The target was the UPF0235 protein THC_0056 from Thermodesulfobacteriota.

Target sequence: MLLKVKVKPSSGRDEILVFKEPDYMEISLRAKPENNEANLALCKFLARVFEKSVDAIKIIQGKTSKRKVLSIEGLTEAELKERFSR

Starting nanobody, numbered sequentially along the chain: QVQLVESGGGLVQAGGSLRLSCAASGNIKDDYDMGWYRQTPGSQRELVATIEIRGGRSAGNTNYVDSVKGRFTISGDNAKNTVYLQMSSLKPEDTAVYYCNLLGEEKGSDILYLYWGQGTQVTVSS

The predicted pose of the binder on its target:
Amino acid sequence: MLLKVKVKPSSGRDEILVFKEPDYMEISLRAKPENNEANLALCKFLARVFEKSVDAIKIIQGKTSKRKVLSIEGLTEAELKERFSR
Amino acid sequence: QVQLVESGGGLVQAGGSLRLSCAASGNIKDDYDMGWYRQTPGSQRELVATIEIRGGRSAGNTNYVDSVKGRFTISGDNAKNTVYLQMSSLKPEDTAVYYCNLLGEEKGSDILYLYWGQGTQVTVSS
């Protein structure tokens, strides 16, 4: 599936700040948002959260931007809704 | 509120060229990203090219899928809120419906939206 992500800087921890159905998240990362380390940190964080391989998560749009589109293999909108909606 | 209109598709012989256009209209903030994707029947949409639009400038960071590098060029014209995909050295495997998209925030909102155009058919005959 495609997931829209807005990345925000954090001094504390990596976390999901906001989920809006069906496919939008705001995510804070301790890594600086302007470099490849931040992109790798984002993919590693989401792989842990979604229980997917890092290779299943790719930034397909916005690699140098706080606004990103990620392709996530093996994830569905239904799974996102079940885990993160209230 | 944001609309994307693609144009420029059609039938072309292998080795030929086409230029796709995507005109954006609506209530979008000045910083956004645009891209071109393509899809064949029975497959998922695949990325072709992206361009970052910053502060009303048409030149920004671009990205391409490996299979089109050196053949396709994405560019922007901020005066017209339009993004182009110049396609050269076209191959039959480039045959697909081409979609433009826009990733951005609406004025008055921090929410990120992904907008899609209706698509334009590109057919490359051998």
């Amino acid at each position: 599936m495609l997931l829209k992500v807005k990345v925000k800087p954090s001094s504390g921890r990596d976390e999901i700040l906001v989920f809006k159905e069906p496919d939008y998240m705001e995510i804070s990362l301790r890594a600086k948002p302007e470099n490849n380390e931040a992109n790798l940190a984002l993919c590693k964080f989401l792989a842990r959260v979604f229980e997917k391989s890092v290779d299943a998560i790719k930034i397909i749009q916005g690699k140098t931007s706080k606004r990103k589109v990620l392709s996530i293999e093996g994830l569905t909108e239904a799974e996102l809704k079940e885990r993160f909606s209230r | 509120q944001v609309q994307l209109v693609e144009s420029g598709g059609g039938l072309v012989q292998a080795g030929g060229s086409l230029r796709l256009s995507c005109a954006a209209s609506g209530n979008i903030k000045d910083d956004y990203d645009m891209g071109w994707y393509r899809q064949t029947p029975g497959s998922q949409r695949e990325l072709v090219a992206t361009i970052e639009i910053r502060g009303g400038r048409s030149a920004g960071n671009t990205n391409y899928v490996d299979s089109v590098k050196g053949r396709f060029t994405i560019s922007g014209d901020n005066a017209k809120n339009t993004v182009y995909l110049q396609m050269s050295s076209l191959k039959p495997e480039d045959t697909a419906v081409y979609y433009c998209n826009l990733l951005g925030e609406e004025k008055g909102s921090d929410i990120l939206y992904l907008y899609w155009g209706q698509g334009t058919q590109v057919t490359v005959s051998s």

All structures and binding outcomes described here were computed rather than measured.

## Candidate 1: T50L and I111Q

Bearing T50L in CDR2 and I111Q in CDR3, the binder was predicted to bind with roughly unchanged strength. Leucine packed against target Q61 as threonine had, while glutamine kept the contact with target K20 and added Y24. The starting design remained the current lead.

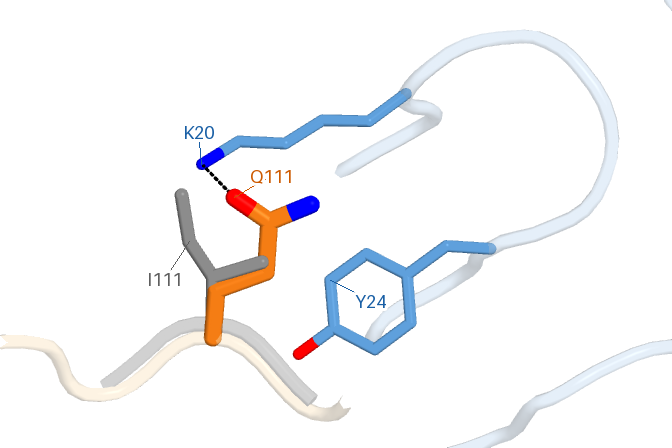
I111Q beside target K20 and Y24, with the old side chain gray, the new one orange and target residues blue. Throughout, dashed lines are the polar contacts of just the one model drawn; the text counts only contacts that most of the models share.

## Candidate 2: T50K

According to the prediction, the T50K variant bound worse than the current lead. Threonine had rested against target Q61, but with lysine no reliable pose emerged. A long, charged side chain may fit poorly there.

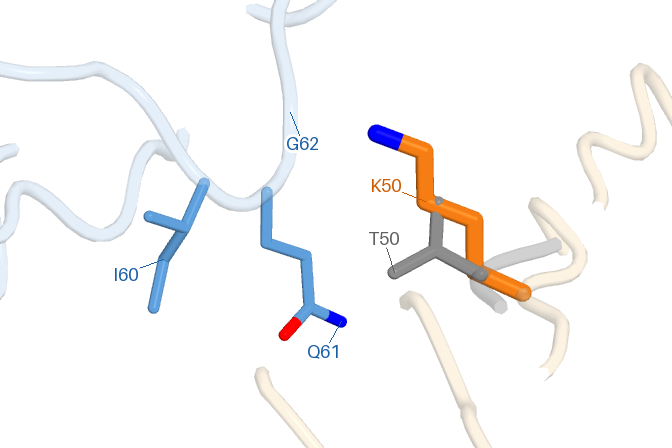
T50K near target I60, Q61 and G62.

## Candidate 3: D33T and I111T

Pairing D33T in CDR1 with I111T gave a predicted gain. Aspartate had only grazed the target, whereas T33 packed on target Q61 and hydrogen-bonded to it, including through the backbone. T111 replaced packing with a hydrogen bond to target K20, and binder E52 and R54 gained backbone partners at target K63 and T64, respectively. Threonine offers both a hydroxyl and a small nonpolar surface, which may suit these polar neighbours. Both substitutions entered the current lead, their separate contributions unresolved.

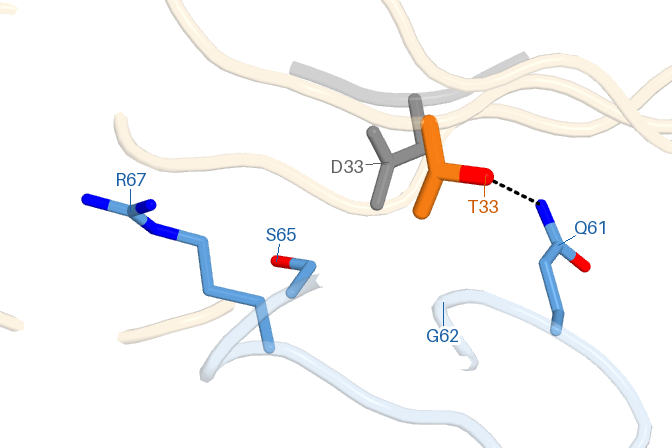
D33T with target Q61, G62, S65 and R67.

## Candidate 4: E52Y

For the E52Y variant, predicted binding deteriorated. This CDR2 glutamate had hydrogen-bonded to the backbone of target loop residues K63 and T64, and to the T64 side chain. Tyrosine merely packed on S65, and a new salt bridge from binder D31 to target R67 did not compensate. The loop probably favors a carboxylate, which can accept several hydrogen bonds at once.

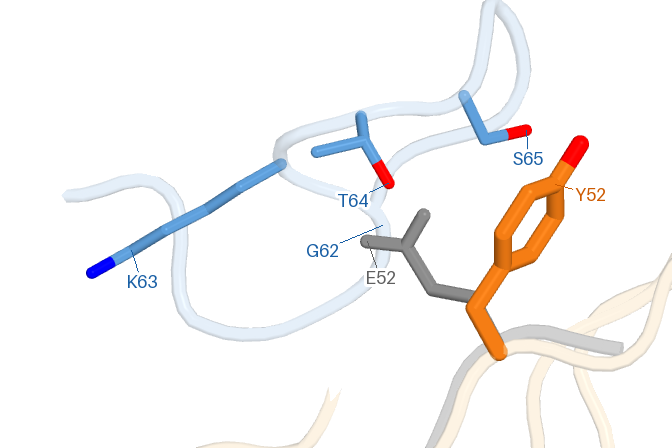
E52Y against target G62, K63, T64 and S65.

## Candidate 5: D110P and Y113W

With D110P and Y113W in CDR3, the binder was expected to bind less strongly. Both positions had only marginal target contact before and after, but binder T111 lost its hydrogen bond to target K20. Proline restricts the backbone and may have displaced its neighbour, although the tryptophan could also have been responsible.

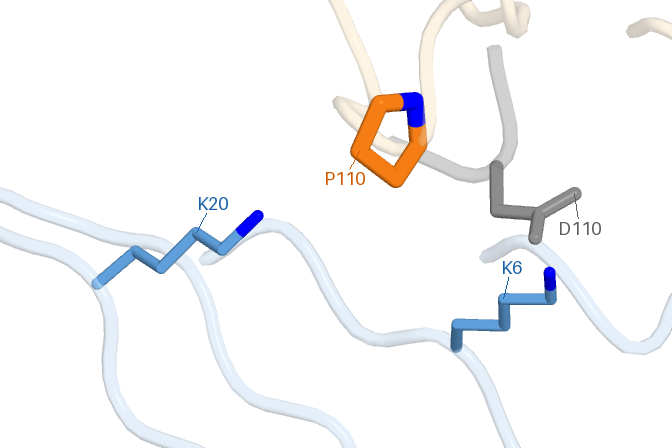
D110P near target K6 and K20.

## Candidate 6: L103G and D110N

The prediction placed the variant with L103G and D110N far below the current lead, and no dependable complex was modelled. L103, in CDR3, had packed against target strand residues K4, R67, K68 and V69, whereas D110 was peripheral. Removing the leucine side chain was the likelier cause, though it was not tested alone.

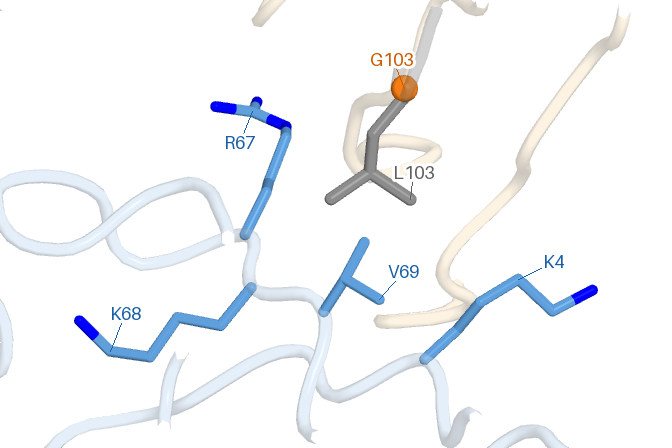
L103G, laid onto the earlier design's pose, with target K4, R67, K68 and V69.

## Candidate 7: T50H and D110I

The computed verdict on T50H with D110I was a large loss. The binder had no well-defined placement, so new contacts could not be assessed. A polar ring might fit badly where threonine had met target Q61, but the isoleucine could also have contributed.

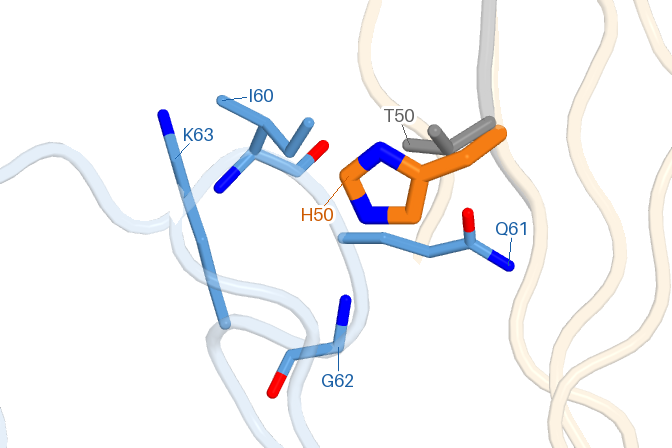
T50H near target I60, Q61, G62 and K63.

## Candidate 8: T50G and T111K

For the variant combining T50G and T111K, binding probably weakened greatly, and its pose was uncertain. Glycine removed the side chain that had packed on target Q61, while lysine introduced a like charge where threonine had hydrogen-bonded to target K20. Either could have been harmful.

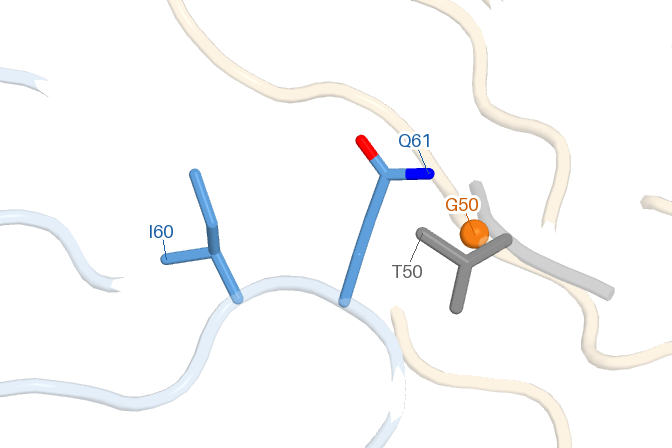
T50G beside target I60 and Q61.

## Candidate 9: L112S

Bearing L112S in CDR3, the binder was predicted to bind more strongly. Leucine had packed on target Y24 and R67; serine retained the Y24 contact and hydrogen-bonded to R67. Binder D31 also gained a backbone hydrogen bond to R67, and T111 packed on Y24. A small polar side chain apparently suited the arginine better than hydrophobic bulk. This candidate became the current lead.

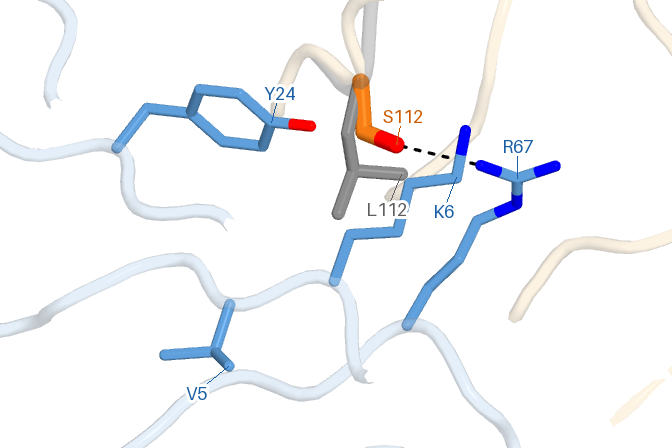
L112S with target V5, K6, Y24 and R67.

## Candidate 10: L103M and T111S

According to the prediction, L103M with T111S bound far worse than the current lead, yielding no trustworthy pose. Flexible methionine may have filled the leucine's site around target V69 less well, and serine lacked the methyl group of the threonine that had packed on target Y24. Neither explanation could be confirmed.

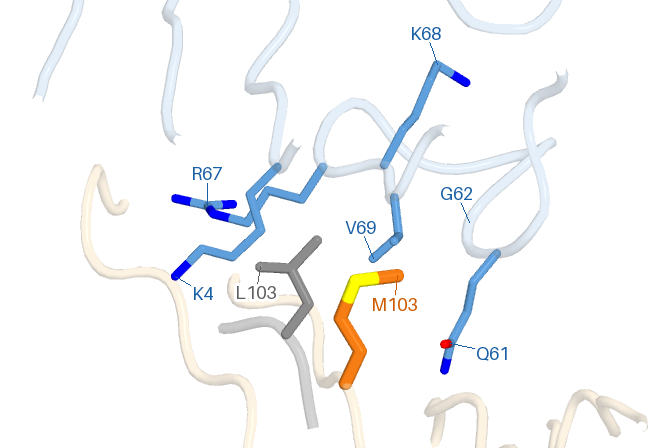
L103M among target K4, Q61, R67, K68 and V69.

## Candidate 11: L103V and S112A

Together, L103V and S112A produced a large predicted loss, with no settled binding arrangement. Valine shortened the side chain reaching target K4, R67, K68 and V69, and alanine removed the hydroxyl available to R67. Both plausibly mattered.

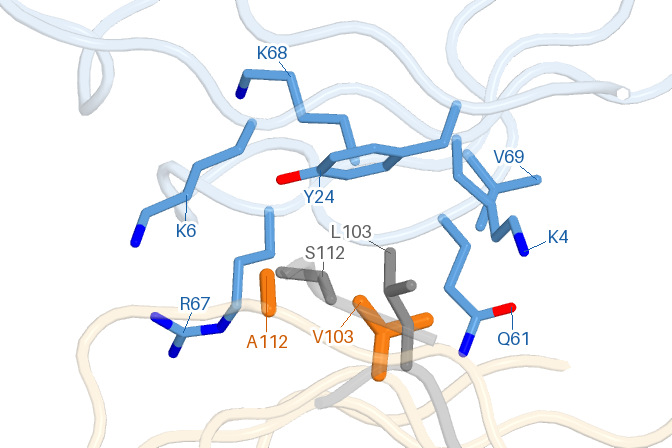
L103V and S112A with target K4, Y24, R67, K68 and V69.

## Candidate 12: T33S and L114M

For T33S combined with L114M in CDR3, modelled binding deteriorated sharply. Serine still engaged target Q61 but lost the backbone hydrogen bond to it and the packing on G62. Methionine kept the contact with target K4 and added V69. Binder D31 and E52 lost hydrogen bonds to target R67 and S65, respectively. Threonine's methyl may have steadied this region, although these modest changes did not fully explain so large a decline.

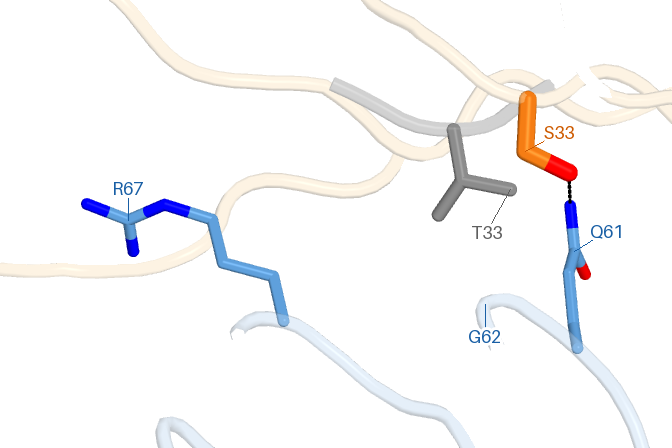
T33S beside target Q61, G62 and R67.

## Candidate 13: G104R and D110Y

Carrying G104R and D110Y in CDR3, the binder was expected to bind much less strongly, and it could not be placed with confidence. G104 had lain at the edge of target R67, where another arginine could be repelled. D110 had by then formed a salt bridge with target K20, which tyrosine could not supply.

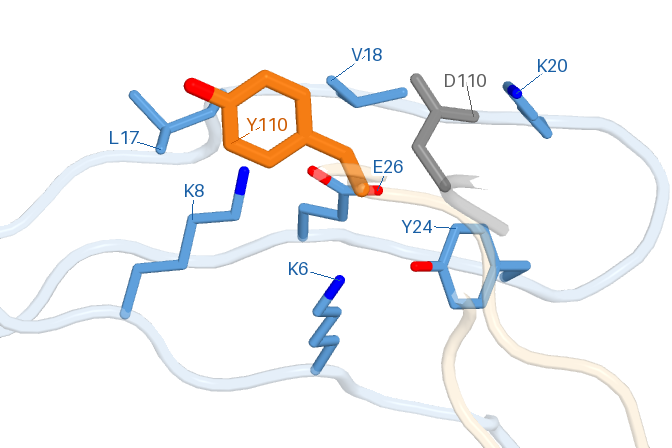
D110Y, laid onto the earlier design's pose, near target K6, K20, Y24 and E26.

## Candidate 14: D31W and E52F

The prediction ranked D31W in CDR1 with E52F far below the current lead, without a credible pose. Phenylalanine could not reproduce the glutamate's hydrogen bonds to target K63, T64 and S65, echoing the tyrosine result. Tryptophan also added bulk where the D31 backbone had bonded to target R67.

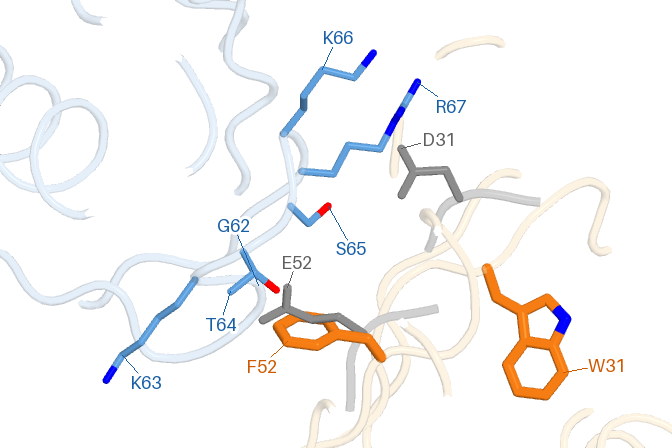
E52F and D31W along target residues G62 to R67.

## Candidate 15: E52D and L103F

The computed verdict on E52D with L103F was a gain. The shorter aspartate preserved the hydrogen bonds to target K63 and T64, losing the one to S65. Phenylalanine kept all the leucine's partners and reached target V5 and Y24 as well. Binder N61 lost its hydrogen bond to T64. The ring's broader packing plausibly drove the improvement, but neither substitution was isolated. Both were carried into the current lead.

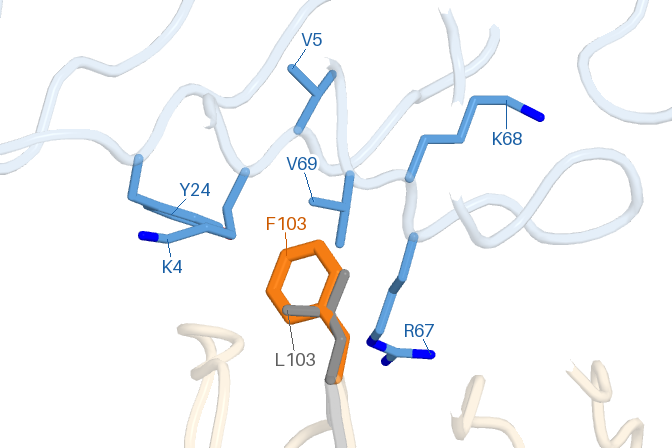
L103F against target K4, V5, Y24, R67, K68 and V69.

## Candidate 16: G35L

For the G35L variant, predicted binding fell steeply. This CDR1 glycine had scarcely contacted target Q61, whereas leucine packed on target K4 in a shifted pose. Binder T33 lost its packing on Q61 and G62 and its backbone bond to Q61, and new contacts elsewhere did not compensate. The original arrangement probably left no room for leucine.

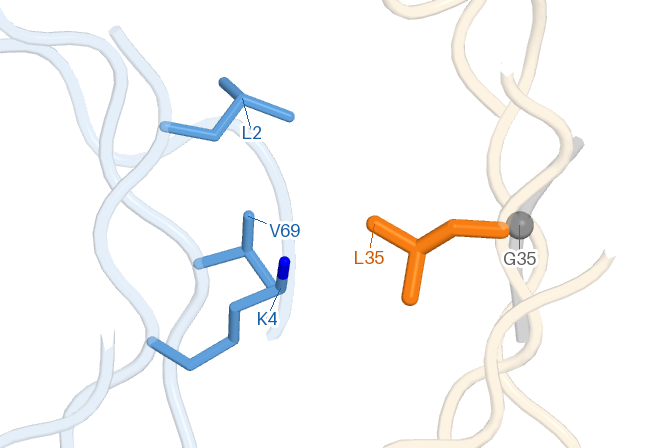
G35L with target L2, K4 and V69, the old binder laid onto the new pose.

## Candidate 17: G104S and S112Y

Bearing G104S and S112Y, the binder was predicted to bind far less strongly, and its orientation was unresolved. Tyrosine may have been too large for the serine's place by target Y24 and R67. Replacing G104 could also have strained CDR3.

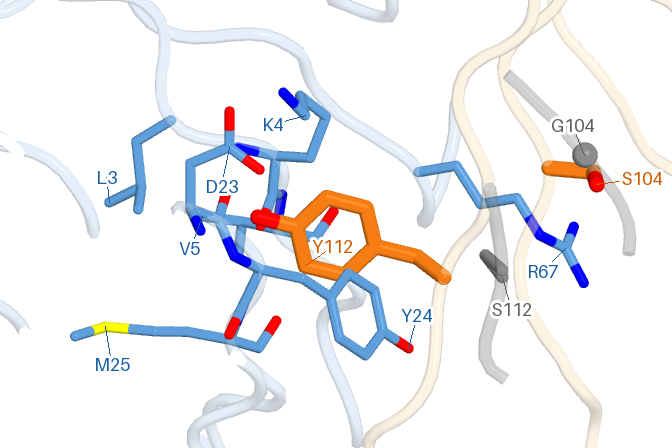
S112Y and G104S, laid onto the earlier design's pose, near target K4, V5, Y24 and R67.

## Candidate 18: G55A

According to the prediction, the G55A variant bound much like the current lead. Neither residue at this CDR2 position made lasting target contact, and the substitution was not retained.

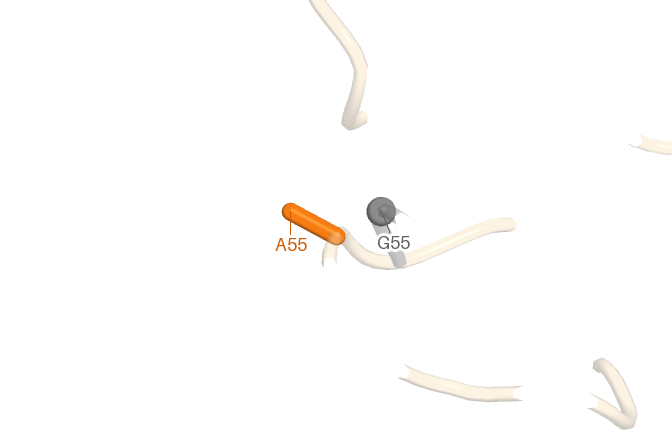
G55A, with no target residue close enough to be drawn.

## What the target favored

The best design was candidate 15, carrying D33T, E52D, L103F, I111T and L112S. It had a confidently modelled interface and was predicted to bind far better than the starting nanobody.

Final sequence: QVQLVESGGGLVQAGGSLRLSCAASGNIKDDYTMGWYRQTPGSQRELVATIDIRGGRSAGNTNYVDSVKGRFTISGDNAKNTVYLQMSSLKPEDTAVYYCNLFGEEKGSDTSYLYWGQGTQVTVSS

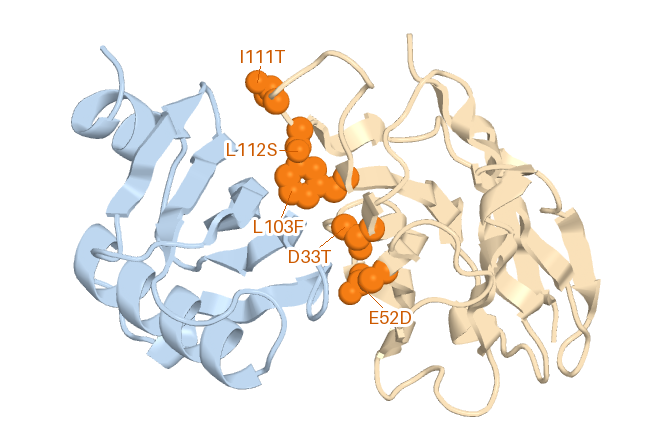
The final complex, with the target pale blue, the binder pale orange and the side chains that differ from the start as orange spheres.

The predictions favored a large hydrophobic side chain at binder position 103, with phenylalanine spanning the target strands, and a carboxylate at 52 for the K63 and T64 backbone. Target Q61 was held by binder T33, Y37, T50 and N101. Small hydroxyl-bearing residues, T111 and S112, suited target K20, Y24 and R67. Salt bridges joined binder E105 to target K6 and R67, and binder R54 to target E34.

Single substitutions argued against leucine at binder position 35, lysine at 50 and tyrosine at 52. Less certainly, because the evidence came from pairs, the predictions also disfavored smaller or more flexible residues at 103, bulk at 112, and replacement of G104 or D110.